Researcher: The target is the core-binding (CB) domain of a putative integrase from Pseudomonas phage Pf1: ETGRPLDDRLSDLVKVWYDLHGCTLKDGKQRLARCEALAKRLGNPLAFEFDSLAWARYRQRRLTEVKPETVNHEQRYLSAVFSELI

The starting antibody Fv, numbered sequentially along each chain, is: VH: QVQLQQSGPRLVRPSQTLSLTCAISGDSVSRSLLAWSWIRQSPSRGLEWLGRTFWVFGWINDYAVSVKSRITVNPDTSRNQFTLQLNSVTPEDTALYYCARLSAFGRNLRPHVFDYWGQGTLVTVSS VL: QSALTQPASVSGSPGQSITISCTGTSSDIGGYNYVNWYQQHPDKAPKVLLYEVSKRFSGVSSRFSGSKSGNTASLTISGLQAEDQADYHCSSLASKSSFVFGGGTKLTVL

Predicted structure:
Amino acid sequence: ETGRPLDDRLSDLVKVWYDLHGCTLKDGKQRLARCEALAKRLGNPLAFEFDSLAWARYRQRRLTEVKPETVNHEQRYLSAVFSELI
Amino acid sequence: QVQLQQSGPRLVRPSQTLSLTCAISGDSVSRSLLAWSWIRQSPSRGLEWLGRTFWVFGWINDYAVSVKSRITVNPDTSRNQFTLQLNSVTPEDTALYYCARLSAFGRNLRPHVFDYWGQGTLVTVSS
Amino acid sequence: QSALTQPASVSGSPGQSITISCTGTSSDIGGYNYVNWYQQHPDKAPKVLLYEVSKRFSGVSSRFSGSKSGNTASLTISGLQAEDQADYHCSSLASKSSFVFGGGTKLTVL
């Protein structure tokens, strides 16, 4: 079963990131909370199903609710989680 | 079922650009926690990792030092494929070229296993 | 010329055990536990056997085992069978963003 789909959801990735890295950061708890909220707003999809289209749809919807700078901050926080795990 | 299908010219003249395409079925080139790589194989060098592209809220490329000045790997989400361009080729670039998916396995979320490979394309660089 | 050094060839008889070495540096094998082994039959793409030094990929026989010590990783194949005749390649993470391979080892089953 090569490439077996992970059962982990975005929130699970955020937790792993926190345990491995985020807990050493001065603002780690704040970033954890923001990433957990972001995962929830994204519908907490399975990690292996998340792609650029899913992000683009979220951004388009989110821009009707908040300023672009806010979505850019959300992107940077979640991007840091993925970058640390990759 | 994930499949990687390669295409591109098999003969390239010195100083020209080698271009290959890897079409993906059963997966998405922009899927998170994956990377899409090019690897080549020759009798003298064995397997040689050339570079990768992957999506992390924008596209990132990493290239092997040995080819960094000449290589470009480009994703194409509309066609669900990725390409290799290697500029200024010489006969030393003659090799069997593979595309491959780099994925995470088990509980390790970092992509670290080349689990799906294309069929290979033997590219000869000669006059 | 390969970043990781493997013997060019090894041989064994059916039923025997053999070990293939893969030696790198503290910057790759010595620095990371991301050592993989790939099997390649003639005219076929490589297939992953082991990842993370010693973990077997799904469907891989328990006859394949791996270990490392310092800068050297080892693949051991016990109970050699004719279908084990193939090329074997090691790989390692060499930085957060790069990979290196060994030169490959041709296993002949006599």

Modeller: All the structures and binding effects discussed here are computed predictions, and none is a measurement.

Researcher: With H: and L: marking the binder's heavy and light chains, and target residues unprefixed, true or false: H:D115Q boosts affinity?

Modeller: False; predicted affinity stays about level. This CDR-H3 aspartate only grazes T2 and G3, and glutamine grazes just G3, so the charge seems to matter little. Although L:Y51 gains contact with T2 and L:F57 with G3, the starting design remains our reference, the best so far.

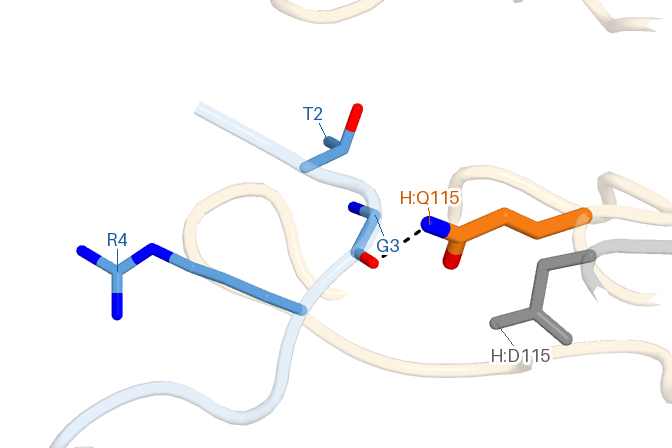
H:D115Q is shown near T2, G3 and R4, with the old side chain gray, the new one orange and target residues blue. Only one of the repeated predictions is pictured each time, with dashes for its possible hydrogen bonds; only those that persist from model to model count as bonds in the text.

Researcher: What does H:F57H+H:R110N do to binding?

Modeller: Decline, as modelled. In the reference, H:F57 of CDR-H2 nestles among the target's F50, W55, Q75, L78, S79 and F82, while H:R110 of CDR-H3 hydrogen-bonds to the I86 backbone. Polar histidine may suit that largely hydrophobic patch poorly, but the design has no reliable pose, and neither substitution can be singled out.

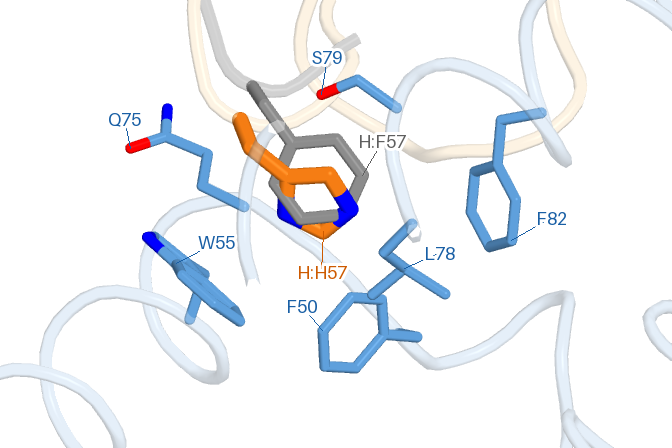
H:F57H is shown with target residues F50, W55, Q75, L78, S79 and F82.

Researcher: What happens if H:W55L+H:L109P goes in?

Modeller: Predicted binding decreases. H:W55 in CDR-H2 lies against F50, D51, S52 and the target's own W55, and H:L109 in CDR-H3 meets L13, V16 and L85. The new contacts are uncertain. Leucine offers less surface than tryptophan and proline restricts the backbone, so either could be responsible.

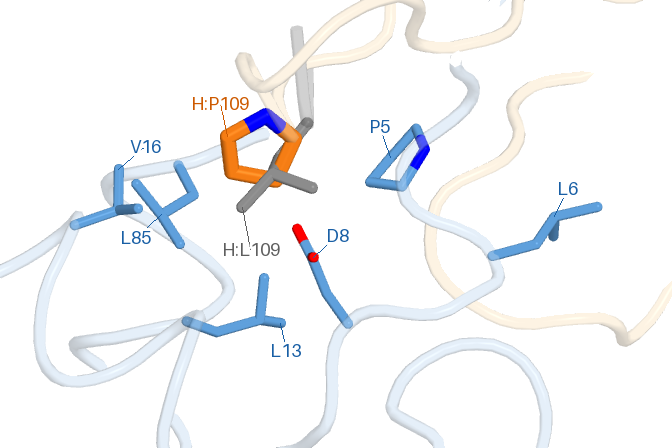
H:L109P is shown with P5, L6, D8, L13, V16 and L85.

Researcher: True or false: H:F54V+L:F57P raises affinity?

Modeller: True, predicted affinity goes up, and this design becomes the reference. In CDR-H2, the smaller H:V54 keeps phenylalanine's contact with I86. In CDR-L2, proline gives up packing against T2 and only brushes E1. Meanwhile the H:V56 backbone gains a hydrogen bond to S79, so CDR-H2 may sit better, though the credit belongs to the pair.

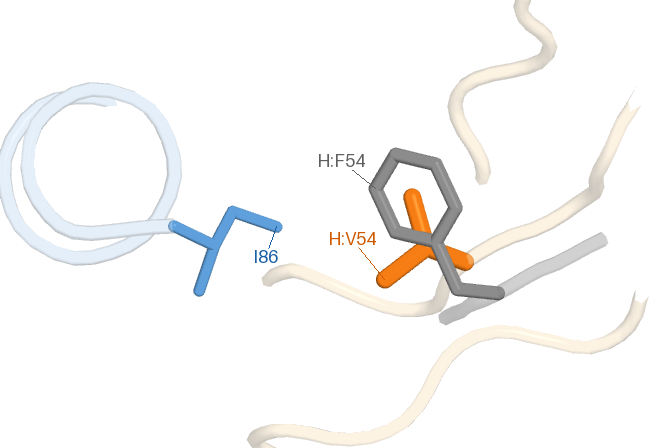
H:F54V is shown beside I86.

Researcher: Can you sum up the effect of H:V56M?

Modeller: Decline, by prediction. Like valine, methionine at this CDR-H2 position touches F82 and I86 and keeps the backbone bond to S79. Elsewhere, however, H:L33 loses L13, H:V54 loses I86 and H:L109 loses V16. The longer side chain may fit only by loosening other packing.

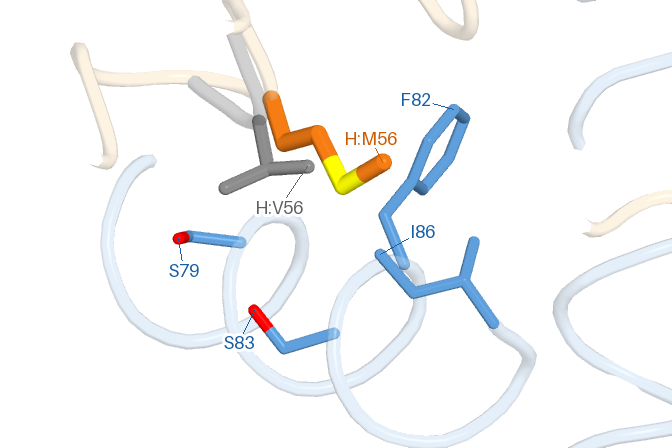
H:V56M is shown with S79, F82, S83 and I86.

Researcher: Suppose H:F105N+H:R107I is introduced. What happens to binding?

Modeller: It is expected to decrease. In CDR-H3, H:F105 lightly touches E1 and G3, and H:R107 grazes R4, while neither replacement holds a steady contact. H:S30 also loses a bond to the S52 backbone, and H:L109 loses V16. One or both original residues may help position the loop.

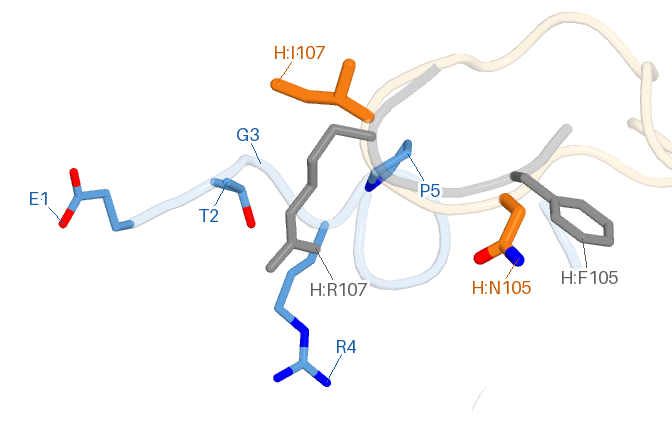
H:F105N+H:R107I is shown with E1, T2, G3, R4 and P5.

Researcher: True or false: H:N108Q+L:K96V strengthens binding?

Modeller: False; computed affinity goes down. The CDR-H3 substitution merely trades a faint contact with R4 for one with target residue L6. In CDR-L3, L:K96 forms a salt bridge with E84, whereas uncharged valine just brushes I86. Losing that charge pair is the likelier cause, although it is not isolated.

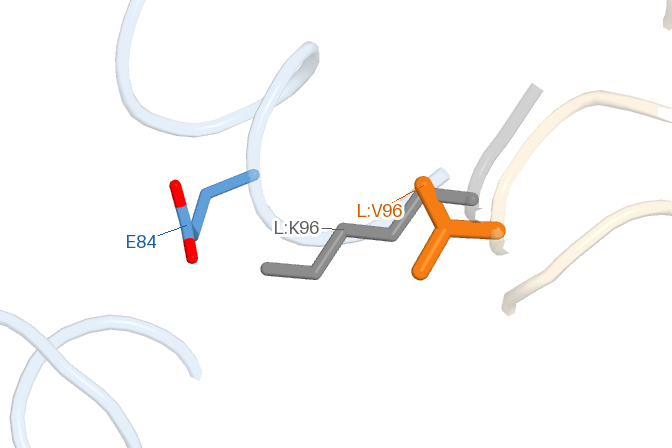
L:K96V is shown beside E84.

Researcher: What is the verdict on H:R110I?

Modeller: Decline, in the prediction. Arginine rests against I86 and hydrogen-bonds to its backbone. Isoleucine's side chain cannot donate that bond and hardly reaches L85 or I86. H:V56 gains S83 but loses its bond to S79, H:S30 loosens from S52, and H:R101 approaches the like-charged R4. Arginine's reach and polar tip both seem useful here.

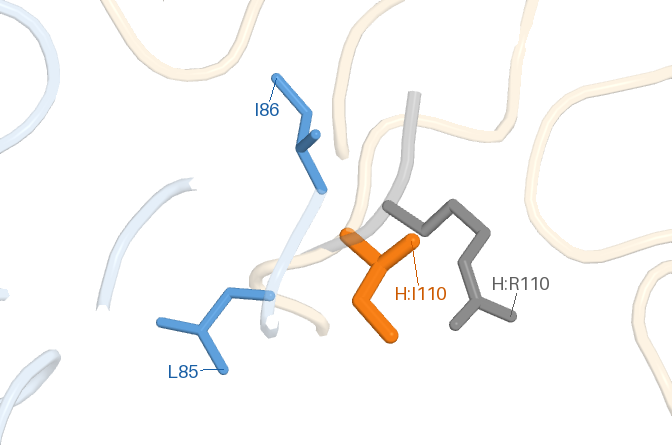
H:R110I is shown with L85 and I86.

Researcher: What happens to binding with H:W55E+H:F105L?

Modeller: It is predicted to decrease sharply, and no dependable pose emerges. Glutamate would put a negative charge near D51 and remove the broad ring lying against the target's F50 and W55. That seems costlier than altering H:F105, which only skims E1 and G3, but the two effects cannot be separated.

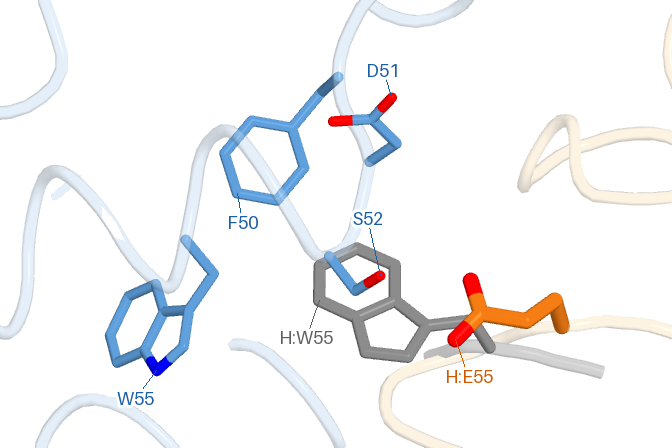
H:W55E is shown with target residues F50, D51, S52 and W55.

Researcher: True or false: H:S30Y+H:G58T boosts affinity?

Modeller: True, modelled affinity goes up, making this the reference. In CDR-H1, tyrosine gives up serine's side-chain hydrogen bonding to S52 but bonds to it backbone to backbone and leans on D51 and L53. In CDR-H2, threonine packs against S79, where glycine only grazed Q75. H:V56 gains S83 and H:F57 gains L10, while H:R31 and H:S32 lose some contacts. The pair's added packing may outweigh those losses.

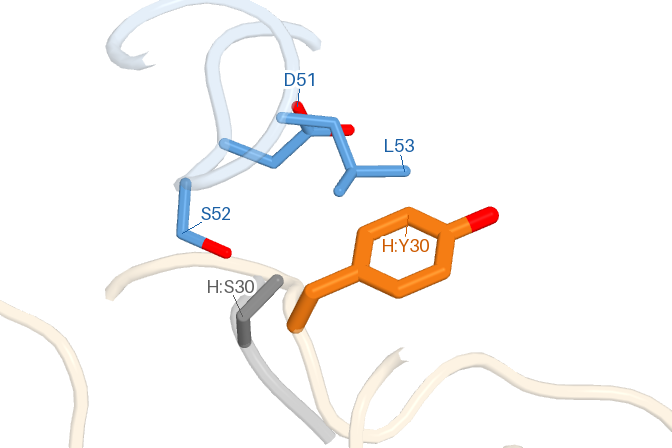
H:S30Y is shown with D51, S52 and L53.

Researcher: Describe the binding consequence of H:W55L+H:P111F.

Modeller: Decline, and the predicted drop is large. Tryptophan's broad contact around F50 is again at stake, together with the CDR-H3 proline that rests on I86. Phenylalanine might crowd that spot or reshape the loop, but without a trustworthy pose the cause stays open.

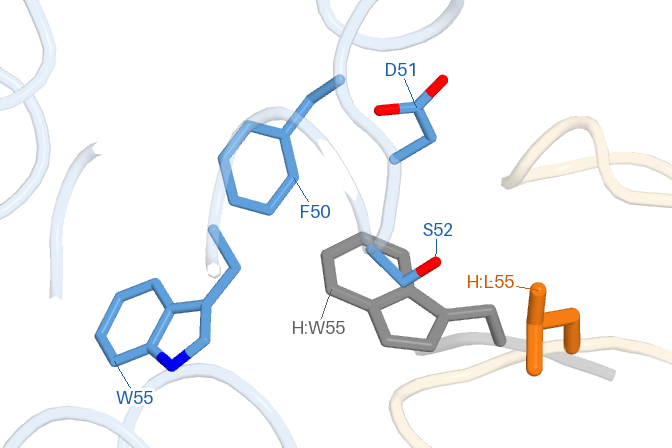
H:W55L is shown with target residues F50, D51, S52 and W55.

Researcher: If H:Y30S+H:S103I goes in, how does binding respond?

Modeller: Predicted binding increases, and this design takes over as the reference. The restored serine exchanges tyrosine's packing on D51 and L53 for packing and an extra hydrogen bond at S52. H:R31 and H:S32 recover bonds to the F48 and F50 backbones, and H:L34 meets F48, though H:F105 loses E1. Neither H:S103 nor H:I103 in CDR-H3 steadily touches the target, so direct contacts do not explain any contribution from that position.

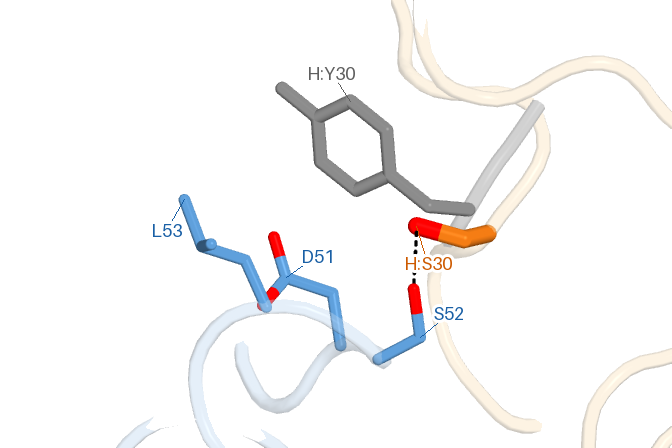
H:Y30S is shown with D51, S52 and L53.

Researcher: True or false: H:L109F improves affinity?

Modeller: False; computed affinity stays about level, and the reference keeps leucine. Both side chains contact L13, with leucine also reaching L85 and phenylalanine V16 instead. This looks like an even exchange of hydrophobic contacts.

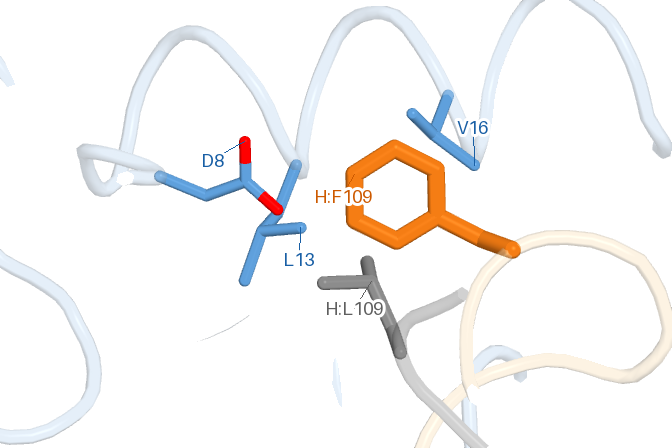
H:L109F is shown near D8, L13 and V16, with the old binder laid onto the new pose.

Researcher: Which word describes the effect of H:R31S+L:P57N?

Modeller: Decline, as predicted. In CDR-H1, serine keeps arginine's hydrogen bond to the F48 backbone but not its packing on that residue. L:N57 grazes G3, where proline has no steady contact. Despite gains at H:S28 and H:S32, CDR-H2 loses packing at H:V54 and H:V56 and its bond to Q75. Arginine's long side chain may help seat the binder, though the light-chain substitution could also matter.

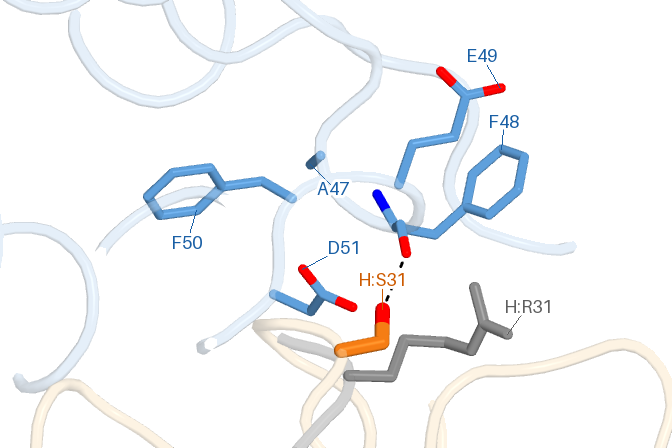
H:R31S is shown with A47, F48, E49, F50 and D51.

Researcher: What happens on introducing H:W55L+H:T58G?

Modeller: Modelled binding decreases steeply, with no convincing pose. Leucine shrinks the side chain covering the target's F50, D51, S52 and W55, and glycine removes the one touching S79. Together they plausibly leave CDR-H2 more flexible and less well packed.

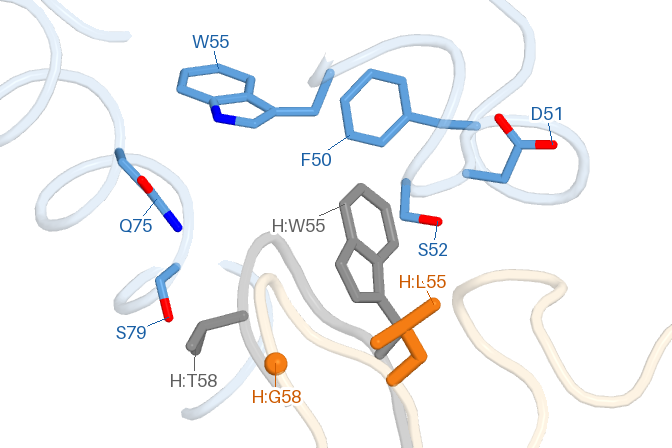
H:W55L+H:T58G is shown with target residues F50, D51, S52, W55, Q75 and S79.

Researcher: True or false: H:I103V increases affinity?

Modeller: True, predicted affinity goes up, and this becomes the reference. Valine settles against T2, where isoleucine makes no lasting contact. H:F105 regains E1, and L:S58 hydrogen-bonds to E1 through both backbone and side chain. A compact hydrophobic residue may let the target's N-terminal segment lie closer than either serine or the larger isoleucine does.

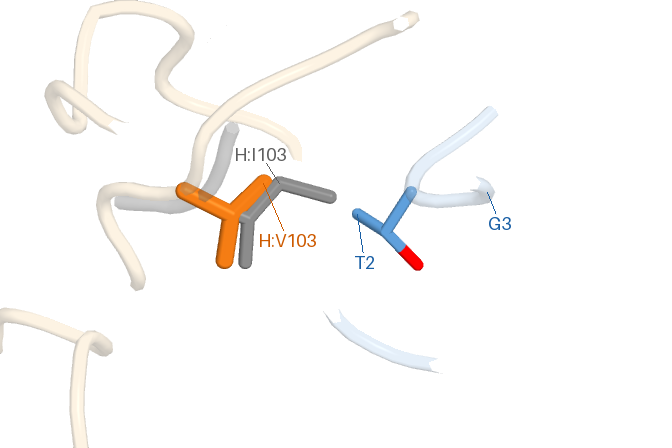
H:I103V is shown with T2 and G3.

Researcher: What does H:R31A+H:R107S do?

Modeller: Decline, in computed binding. Alanine still touches F48 but loses arginine's bond to its backbone, and H:S107 loses the faint contact with R4. The pose shifts: H:S28 gains D51 and H:S32 gains F82, while H:S30 and H:S32 lose bonds to the S52 and F50 backbones and H:V56 leaves S83. Disturbed CDR-H1 bonding may explain the decline, with either substitution contributing.

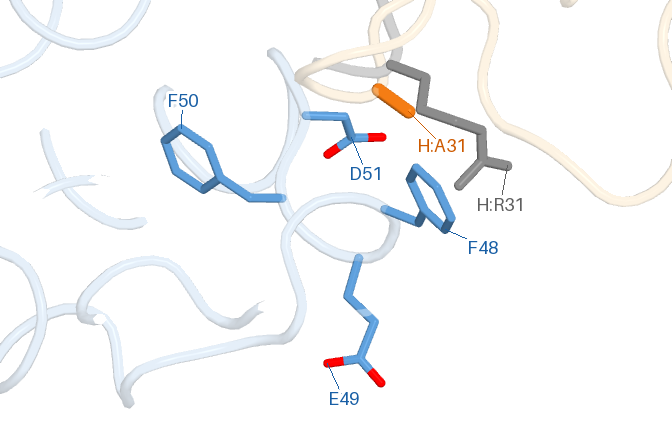
H:R31A is shown with F48, E49, F50 and D51.

Researcher: Which design is best overall?

Modeller: The current reference, which differs from the start by H:F54V+H:G58T+H:S103V+L:F57P. It is predicted to bind far better than the start, with a confidently modelled interface. Its sequence is: VH: QVQLQQSGPRLVRPSQTLSLTCAISGDSVSRSLLAWSWIRQSPSRGLEWLGRTVWVFTWINDYAVSVKSRITVNPDTSRNQFTLQLNSVTPEDTALYYCARLVAFGRNLRPHVFDYWGQGTLVTVSS VL: QSALTQPASVSGSPGQSITISCTGTSSDIGGYNYVNWYQQHPDKAPKVLLYEVSKRPSGVSSRFSGSKSGNTASLTISGLQAEDQADYHCSSLASKSSFVFGGGTKLTVL

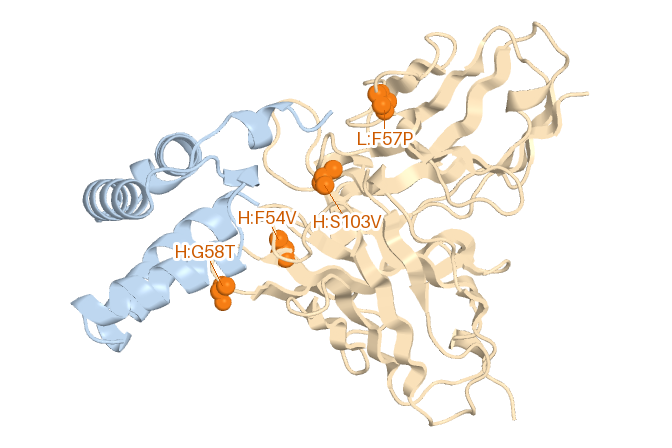
The whole final complex is shown with the target pale blue, the binder pale orange and the side chains that differ from the start as orange spheres.

Researcher: What does this target want from a binder?

Modeller: The predictions favor an aromatic center in CDR-H2, with H:W55 and H:F57 covering the surface around the target's F50, W55 and F82. Every design replacing either fares worse, although each also carries a second substitution. Around them, compact side chains are favored: H:V56 against F82, S83 and I86 and, on evidence from pairs only, H:V54 against I86 and H:T58 against S79. In CDR-H3, the small hydrophobic H:V103 suits T2, while H:L109 can be exchanged for phenylalanine beside L13.

The favored designs also keep polar anchors. H:S30, H:R31 and H:S32 hydrogen-bond to the target backbone between A47 and S52, H:R110 reaches the I86 backbone, and L:K96 pairs with E84. The predictions argue against shrinking the central aromatics or making them polar, lengthening H:V56, or giving up the long, positively charged side chains of H:R31, H:R110 and L:K96.